# Nanobody variants against a BrnT family toxin

The target is a BrnT family toxin from Pseudomonadota.

Target sequence: MKIEYDQNKREKTLLERGIDFARASEIFAGMHFTAEDCRQDYGEIRKITVGKLDARIVVMVWTPRGNGRRIISMRKANEREIKRFEKYLG

Starting nanobody, numbered sequentially along the chain: QVQLVQSGGGLVQAGGSLRLSCAASVRLSSIIIMGWYRQAPGKQRELVADILSGGYTYYADSGKGRFTISRDNAKNTVYLQMNRLKPEDTAVYYCHAIYDPSDSDEAWGQGTQVTVSS

A model of the two together, with the target as the first chain:
């Protein structure tokens, strides 16, 4: 699976949050849960995935690109999300 | 804003069955996790069952083997089938959903009373 992203946004997210878009395949390879992102009309299909990176629950937004996936954003789960998802993600 | 509308519930004798319904105002494919909590008088609200995107289910010990959570995507509805009900299952049952984990968007149903008489 090919992972795509805006390099500038990847670098900013890594600097500010300690989370690297380039490692998204590790999140998809583990236990994760995905829903459609219907918060607004983005002009494309967007997905929200809750999974793990380095034993930490993360939330990422992405969009399909052929056989690959473009990462739009990634953040750490907040305290409520951790409590809600931790038993399902290990 | 996601709204959750509950139906079902009521009074039933021990050993009986009830099915609770929770209809969402959005497609279930946009909800990452949906489930049921309950709160008996004088007790804390506790998790009963969850269904996650992709169909993964979880059951708390109190209802394991007796309760089944399911969904109907065409009706945007999640169900809790409760069999072999006991008086200790008496509680207000609340549907809960997390539909956007990025900004703490969650929804609760209005609550449905279940009363199990001996």
């Amino acid at each position: 699976m090919k992972i795509e992203y805006d390099q500038n946004k990847r670098e900013k997210t890594l600097l500010e949050r300690g989370i690297d878009f380039a490692r998204a395949s590790e999140i998809f390879a583990g236990m994760h849960f995905t829903a459609e992102d219907c918060r607004q009309d983005y002009g494309e299909i967007r997905k929200i995935t809750v999974g793990k990176l380095d034993a930490r629950i993360v939330v990422m937004v992405w969009t399909p690109r052929g056989n690959g996936r473009r990462i739009i954003s990634m953040r750490k789960a907040n305290e409520r999300e951790i409590k809600r998802f931790e038993k399902y993600l290990g | 804003q996601v709204q959750l509308v509950q139906s079902g519930g009521g009074l039933v004798q021990a050993g009986g069955s009830l099915r609770l319904s929770c209809a969402a105002s959005v497609r279930l494919s946009s909800i990452i996790i949906m489930g049921w909590y309950r709160q008996a008088p004088g007790k804390q609200r506790e998790l009963v069952a969850d269904i996650l995107s992709g169909g993964y289910t979880y059951y708390a010990d109190s209802g394991k083997g007796r309760f089944t959570i399911s969904r109907d995507n065409a009706k945007n509805t999640v169900y809790l089938q409760m069999n072999r009900l006991k008086p200790e299952d008496t509680a207000v049952y609340y549907c809960h959903a997390i539909y956007d984990p990025s900004d703490s968007d969650e929804a609760w149903g209005q609550g449905t009373q279940v009363t199990v008489s001996s």

All structures and binding outcomes here come from computation, and none is measured.

## CDR3 and the target's arginines

The first variant makes two mutations in the binder's CDR3, Asp100→Gly and Glu106→Tyr. Asp100 forms a salt bridge with target Arg39, in a loop, and Glu106 forms one with target Arg80, in a helix. Carrying both mutations, the binder is predicted to bind better than the starting design. Gly100 only grazes target Arg39 and Ile48, while Tyr106 packs against Arg80. Binder Ile98 and Pro101 find new packing partners, though Pro101 loses others. Glycine may let the loop settle in a way that outweighs the lost salt bridges. This becomes the best design so far.

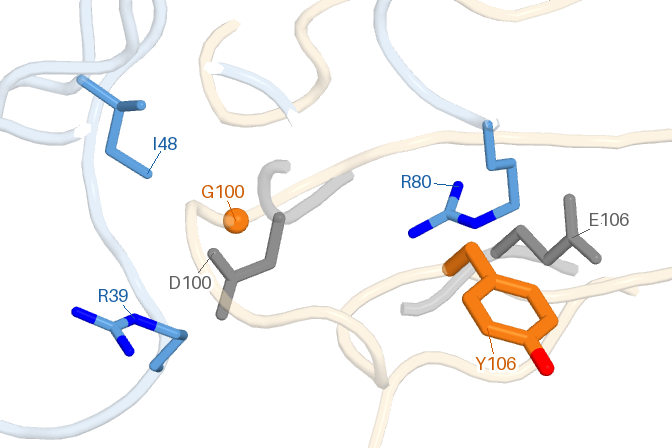
Asp100→Gly and Glu106→Tyr by target Arg39, Ile48 and Arg80, with old side chains gray, new ones orange and target residues blue. These views use one predicted model apiece and draw its polar contacts as dashes; the text counts only contacts that most of the models share.

## The target's strands and helix

Arg27→Val and Ile33→Glu both fall in CDR1, where Arg27 pairs with target Glu36 on a strand and Ile33 packs against the target's helical Arg84, Phe85 and Tyr88. The predicted result, in short, is far worse. Val27 makes no lasting contact, and Glu33 no longer reaches Tyr88. Losing a salt bridge and placing a charge against an aromatic ring could each be costly.

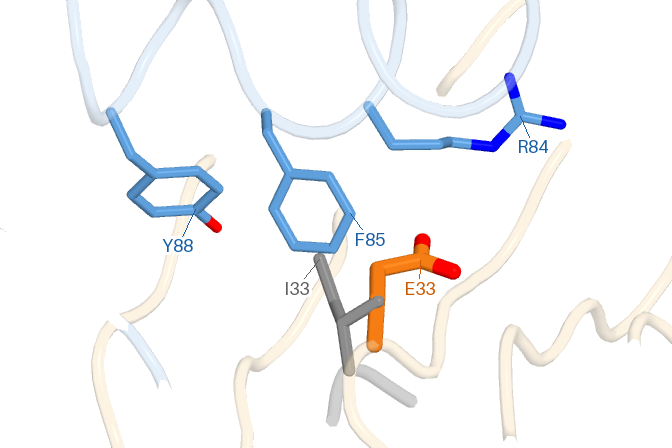
Ile33→Glu beside target Arg84, Phe85 and Tyr88.

The next variant combines Ser53→Tyr in CDR2 with Ile98→Leu and Pro101→Val in CDR3. Ser53 hydrogen-bonds to the backbone of target Thr34, and Ile98 lies on target Arg84 and Phe85. Pro101 touches target Arg39, Ile48 and Val61, and its backbone bonds to Arg75. With these mutations, predicted binding is much poorer. Tyr53 packs on Thr34 without the hydrogen bond, Leu98 keeps only Phe85, and Val101 touches Ile48 and Val59 while retaining the backbone bond. The lost bond at 53 is one plausible cause.

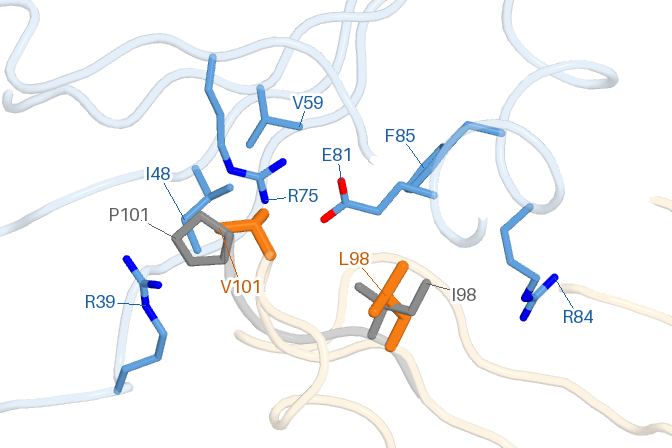
Pro101→Val and Ile98→Leu among target Arg39, Ile48, Val59, Arg75, Arg84 and Phe85.

Ser29→Asn alters a CDR1 residue that hydrogen-bonds to target Glu36, including backbone to backbone. Its companion, Asp50→Leu in CDR2, replaces a residue that salt-bridges target Arg84 and both bonds to and packs on Tyr88. Should both be made, recognition of the target is expected to deteriorate sharply. No reliable binding geometry emerges, perhaps because leucine can supply neither of the aspartate's polar interactions.

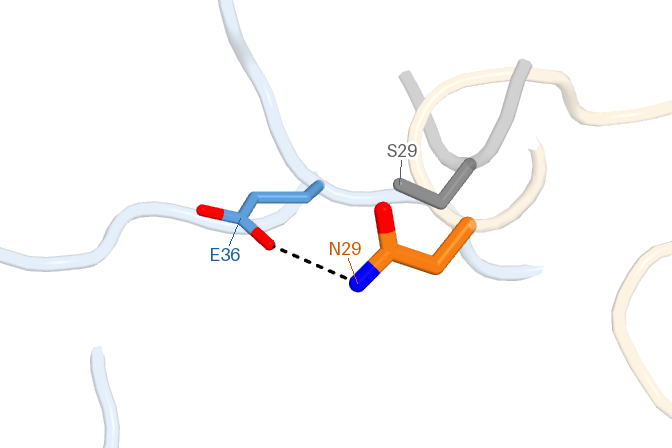
Ser29→Asn next to target Glu36.

Asp50→Tyr changes that same partner of Arg84 and Tyr88, together with Ser102→Tyr at a CDR3 position that only brushes target Arg75. The model has this variant binding far less well. It cannot be placed on the target with confidence. Tyrosine can hydrogen-bond, but it is bulky and lacks the negative charge that presumably suits Arg84.

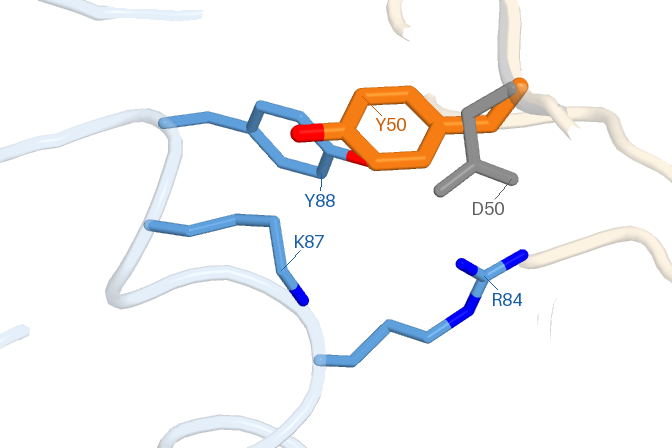
Asp50→Tyr by target Arg84, Lys87 and Tyr88, with the variant laid onto the earlier design's pose.

## CDR1 and its neighbors

Ile31→Leu changes a CDR1 residue in faint contact with target Ala35, and Ser53→Leu replaces the hydroxyl group beside target Thr34. Carrying the pair, the binder is severely impaired in predicted binding. Leu31 has no stable contact, Leu53 packs on target Phe33, Ala35 and Phe85, and the binder shifts. Binder Arg27 loses its salt bridge to target Glu36, and Ser29 loses its backbone bond there. The new hydrophobic contacts seem to come at the expense of the original alignment along the strand.

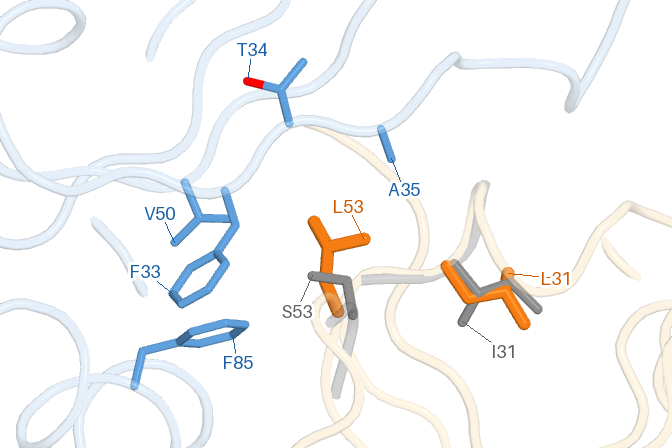
Ser53→Leu and Ile31→Leu near target Phe33, Thr34, Ala35 and Phe85, with the old binder laid onto the new pose.

Ser30→His, Ile33→Glu and Gly35→Asp come together in CDR1. Ser30 rests on target Glu36 and Cys38, Ile33 sits on the helix, and Gly35 just reaches target Arg84. I would sum up the prediction as much worse. The complex has no dependable pose. Residue 35 typically lies in a tightly packed strand of the nanobody fold, so aspartate may fit poorly, although any of the three could be responsible.

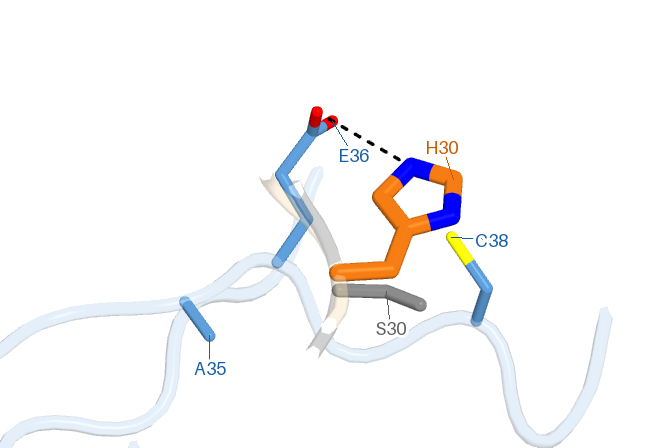
Ser30→His beside target Ala35, Glu36 and Cys38.

Ser30→Gly removes the side chain lying on Glu36 and Cys38. With it come Ile32→Val, shortening a CDR1 residue packed against target Ile48, Val50 and Phe85, and Tyr99→Arg, at a CDR3 contact with target Arg39. Binding is predicted to be far poorer. Gly30 hardly touches the target, and Val32 contacts Ala35 and Phe85 but misses Ile48 and Val50. Arg99 stays on Arg39 and bonds to the Cys38 backbone, while binder Asp50 loses its salt bridge. Thinner packing and adjacent positive charges may both contribute.

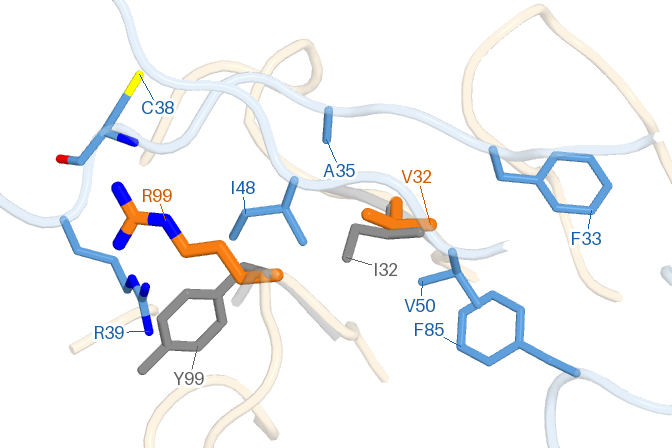
Ile32→Val and Tyr99→Arg near target Cys38, Arg39, Ile48, Val50 and Phe85.

## Around target Arg84 and Tyr88

Tyr56→Ala and Tyr58→Leu replace two CDR2 rings that pack on target Tyr88, with Tyr58 also covering Lys87. Should both go, modelled recognition deteriorates greatly. Ala56 has no consistent contact, and Leu58 keeps Tyr88 but not Lys87. Reduced coverage of this end of the helix is a likely explanation, without showing that each ring is needed.

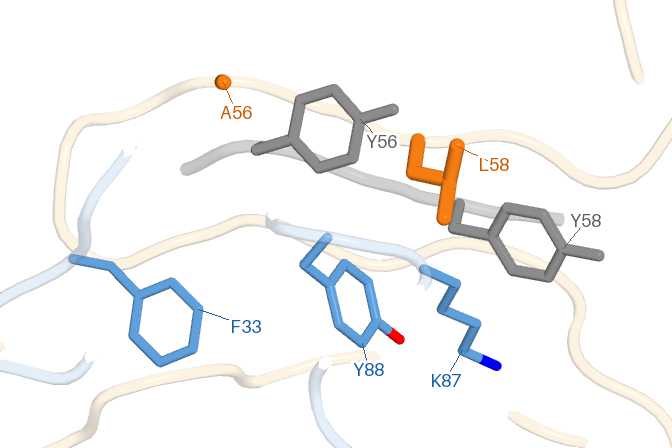
Tyr58→Leu and Tyr56→Ala by target Phe33, Lys87 and Tyr88.

Ile33→Tyr enlarges the residue facing target Arg84, Phe85 and Tyr88, while Gly35→Asp adds a side chain at the edge of Arg84. The binder is predicted to bind much worse. Its position on the target becomes uncertain. Crowding could explain this, and Asp35 is common to this variant and the earlier one with Glu33.

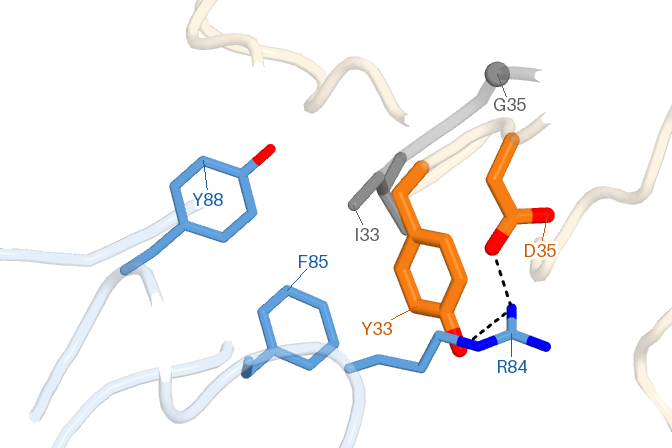
Ile33→Tyr and Gly35→Asp facing target Arg84, Phe85 and Tyr88.

Ile33→Val trims the same helix contact, and Tyr106→Glu restores the starting residue where tyrosine packs on target Arg80. With these mutations the binder is computed to be impaired in binding. Val33 touches only Phe85, while Glu106 forms salt bridges with Arg80 and Arg84. Those bridges bring no net gain here, and the contacts do not settle which mutation is responsible.

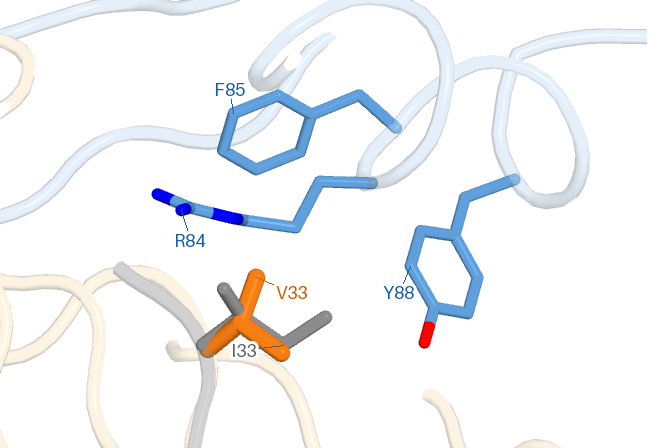
Ile33→Val opposite target Arg84, Phe85 and Tyr88.

## CDR2 between strand and helix

Ser30→Thr adds a methyl group beside target Glu36 and Cys38, and Ser53→Asp puts a charge at the hydrogen bond to target Thr34. In a word, the prediction is worse. Both residues keep their contacts, and Asp53 adds packing on target Phe33 and Thr34. In the binder's framework, Tyr37 loses its hydrogen bond to target Arg84, but the local contacts offer little explanation.

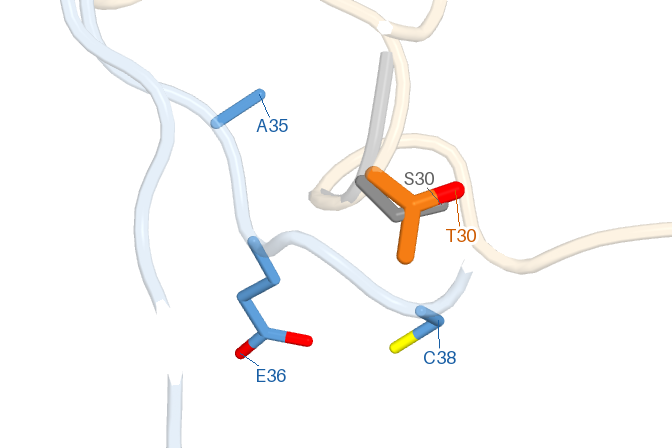
Ser30→Thr by target Ala35, Glu36 and Cys38.

Asp50→Leu returns, now with Tyr58→Gly. The old side chains between them hold target Arg84, Lys87 and Tyr88. If both are replaced, modelled binding is far poorer. No trustworthy pose is found, plausibly because the helix loses a charged partner and an aromatic surface at once.

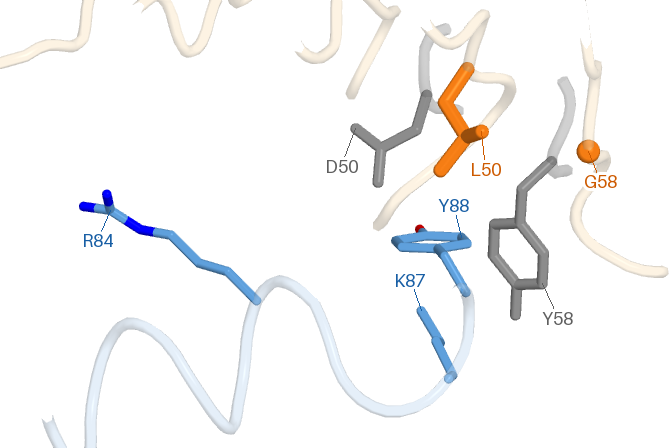
Asp50→Leu and Tyr58→Gly beside target Arg84, Lys87 and Tyr88.

Ile33→Pro, at the helix contact, is paired with Leu52→Phe, where the CDR2 leucine touches target Phe33 and Tyr88. Should these be made, recognition is expected to deteriorate. Pro33 keeps Arg84 and Phe85 but loses Tyr88, and Phe52 adds Phe85 to its partners. Proline may strain the backbone, or the larger ring may crowd the site.

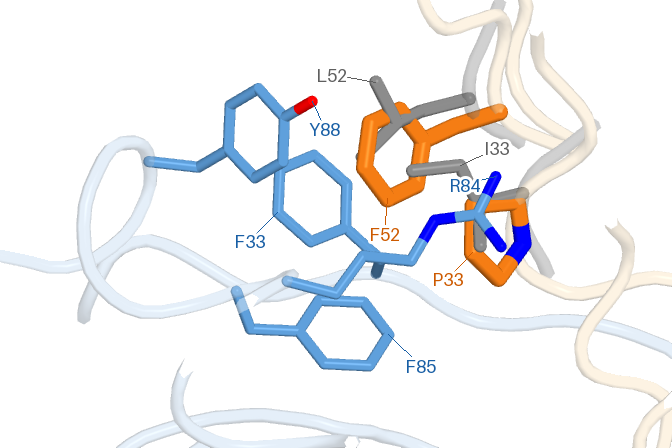
Leu52→Phe and Ile33→Pro among target Phe33, Arg84, Phe85 and Tyr88.

Ser29→Tyr and Ser53→Trp put large rings in place of the serines bonded to target Glu36 and Thr34. The binder is predicted to bind far worse. Tyr29 keeps the backbone bond and packs on Glu36 but loses the other hydrogen bond, and Trp53 scarcely meets Thr34. The salt bridge from binder Arg27 also disappears. This strand appears to suit small polar side chains that can approach closely.

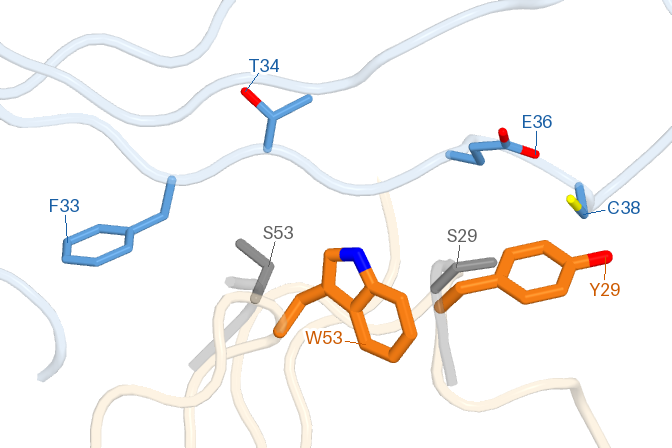
Ser29→Tyr and Ser53→Trp along target Phe33, Thr34, Glu36 and Cys38.

## Across the three loops

Asp50→Trp replaces the partner of target Arg84 and Tyr88. Alongside it, Asp103→Leu changes a CDR3 residue that hydrogen-bonds to target Asn78 and Arg80 but lies near the like-charged Glu81. Carrying both, the binder is heavily impaired in predicted binding. Again it has no credible pose. Any relief of repulsion at 103 is probably swamped by the lost polar contacts, and leucine, tyrosine and tryptophan at 50 have now all accompanied this result.

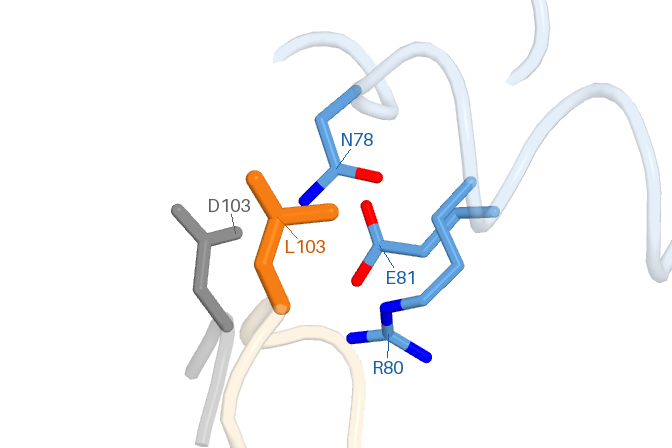
Asp103→Leu by target Asn78, Arg80 and Glu81, with the variant laid onto the earlier design's pose.

The next variant carries Ile33→Ala, Leu52→Asn and Tyr106→Glu. The old residues pack, respectively, on target Arg84, Phe85 and Tyr88, on Phe33 and Tyr88, and on Arg80. My one-word summary of the prediction is better. Ala33 and Glu106 make only glancing contacts, while Asn52 keeps both aromatic partners. Binder Asp50 gains packing on Arg84 and a backbone hydrogen bond to Tyr88. Less bulk at 33 and 52 may let CDR2 sit closer to the helix, though valine at 33 brought no such benefit alongside Glu106. All three mutations are carried forward in the best design so far.

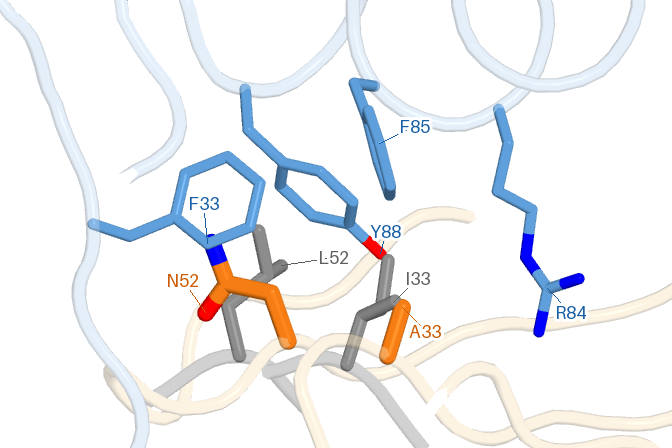
Leu52→Asn and Ile33→Ala among target Phe33, Arg84, Phe85 and Tyr88.

Tyr56→Ser shrinks a contact with target Tyr88. Pro101→Trp enlarges the CDR3 residue that touches target Arg39, Ile48 and Val61 and bonds through its backbone to Arg75. With both made, predicted binding is better. Ser56 still touches Tyr88. Trp101 keeps the backbone bond and spreads across the target's strands at Val59, Met60, Val61, Ser73, Met74 and Arg75. The broad indole probably covers a surface that proline and valine are too small to fill, although its effect is not isolated. The best design so far now includes both mutations.

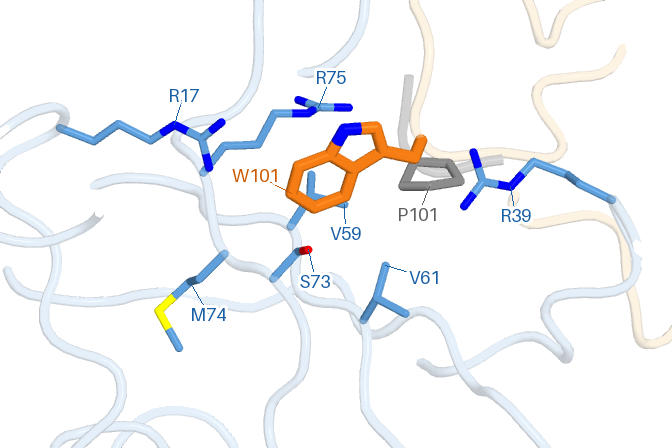
Pro101→Trp amid target Arg17, Arg39, Val59, Val61, Ser73, Met74 and Arg75.

Ser29→Asn, Ile51→Trp and Ser53→Leu each alter a hydrogen-bonding position. Ser29 holds target Glu36, the backbone of CDR2 Ile51 bonds to target Tyr88, and Ser53 bonds to target Thr34 while touching Ala35. Should all three be made, computed recognition deteriorates steeply. The model finds no convincing pose. Changing both serines may loosen the hold on the strand, and tryptophan at the usually inward-facing position 51 may distort CDR2.

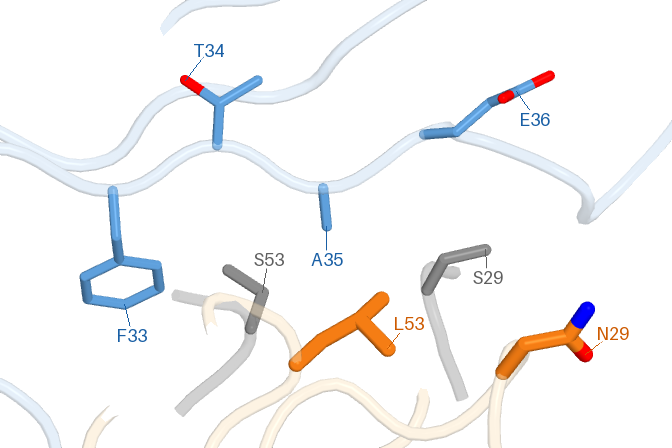
Ser53→Leu and Ser29→Asn along target Phe33, Thr34, Ala35 and Glu36.

## What the target wants from a binder

The best design overall differs from the start by Ile33→Ala, Leu52→Asn, Tyr56→Ser, Asp100→Gly and Pro101→Trp. It is predicted to bind far better than the starting nanobody, and its modelled interface is confident.

Final sequence: QVQLVQSGGGLVQAGGSLRLSCAASVRLSSIIAMGWYRQAPGKQRELVADINSGGSTYYADSGKGRFTISRDNAKNTVYLQMNRLKPEDTAVYYCHAIYGWSDSDEAWGQGTQVTVSS

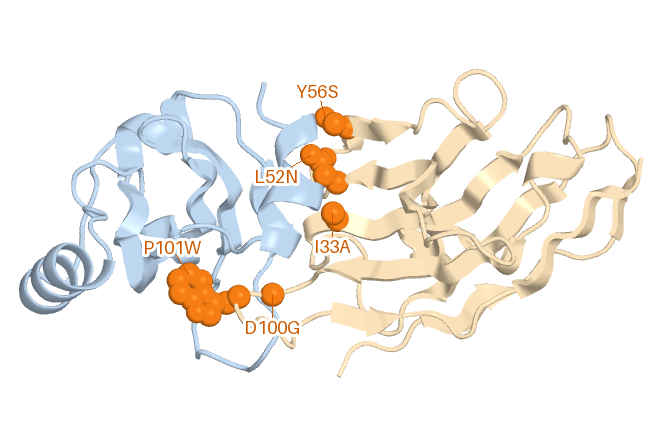
The whole final complex, with the target pale blue, the binder pale orange and side chains that differ from the start as orange spheres.

Mutations are always tested in groups here, so preferences at single positions are inferences. At the target's helix, the predictions favor binder Asp50, whose short acidic side chain engages Arg84 and Tyr88. Binder Tyr37 and His96 add hydrogen bonds to Arg84, and the ring of Tyr58 covers Lys87 and Tyr88. Nearby, Ala33, Asn52 and Ser56 show that smaller residues can serve in the right combination.

Along the target's strand from Phe33 to Glu36, the predictions favor small hydrogen-bonding serines at binder positions 29 and 53, with Ser30 alongside and a positive Arg27 opposite Glu36. Hydrophobic Ile32 and Ile98 pack on target Phe85. In CDR3, the preferred arrangement has glycine at 100, a large aromatic at 101 over the target's strands, and acidic residues at 103, 105 and 106 facing target Asn78, Arg39 and Arg80.

The predictions argue against hydrophobic or aromatic replacements for binder Asp50, bulky residues at 29 and 53, acidic residues at 33 or 35, and removal of the ring at 58.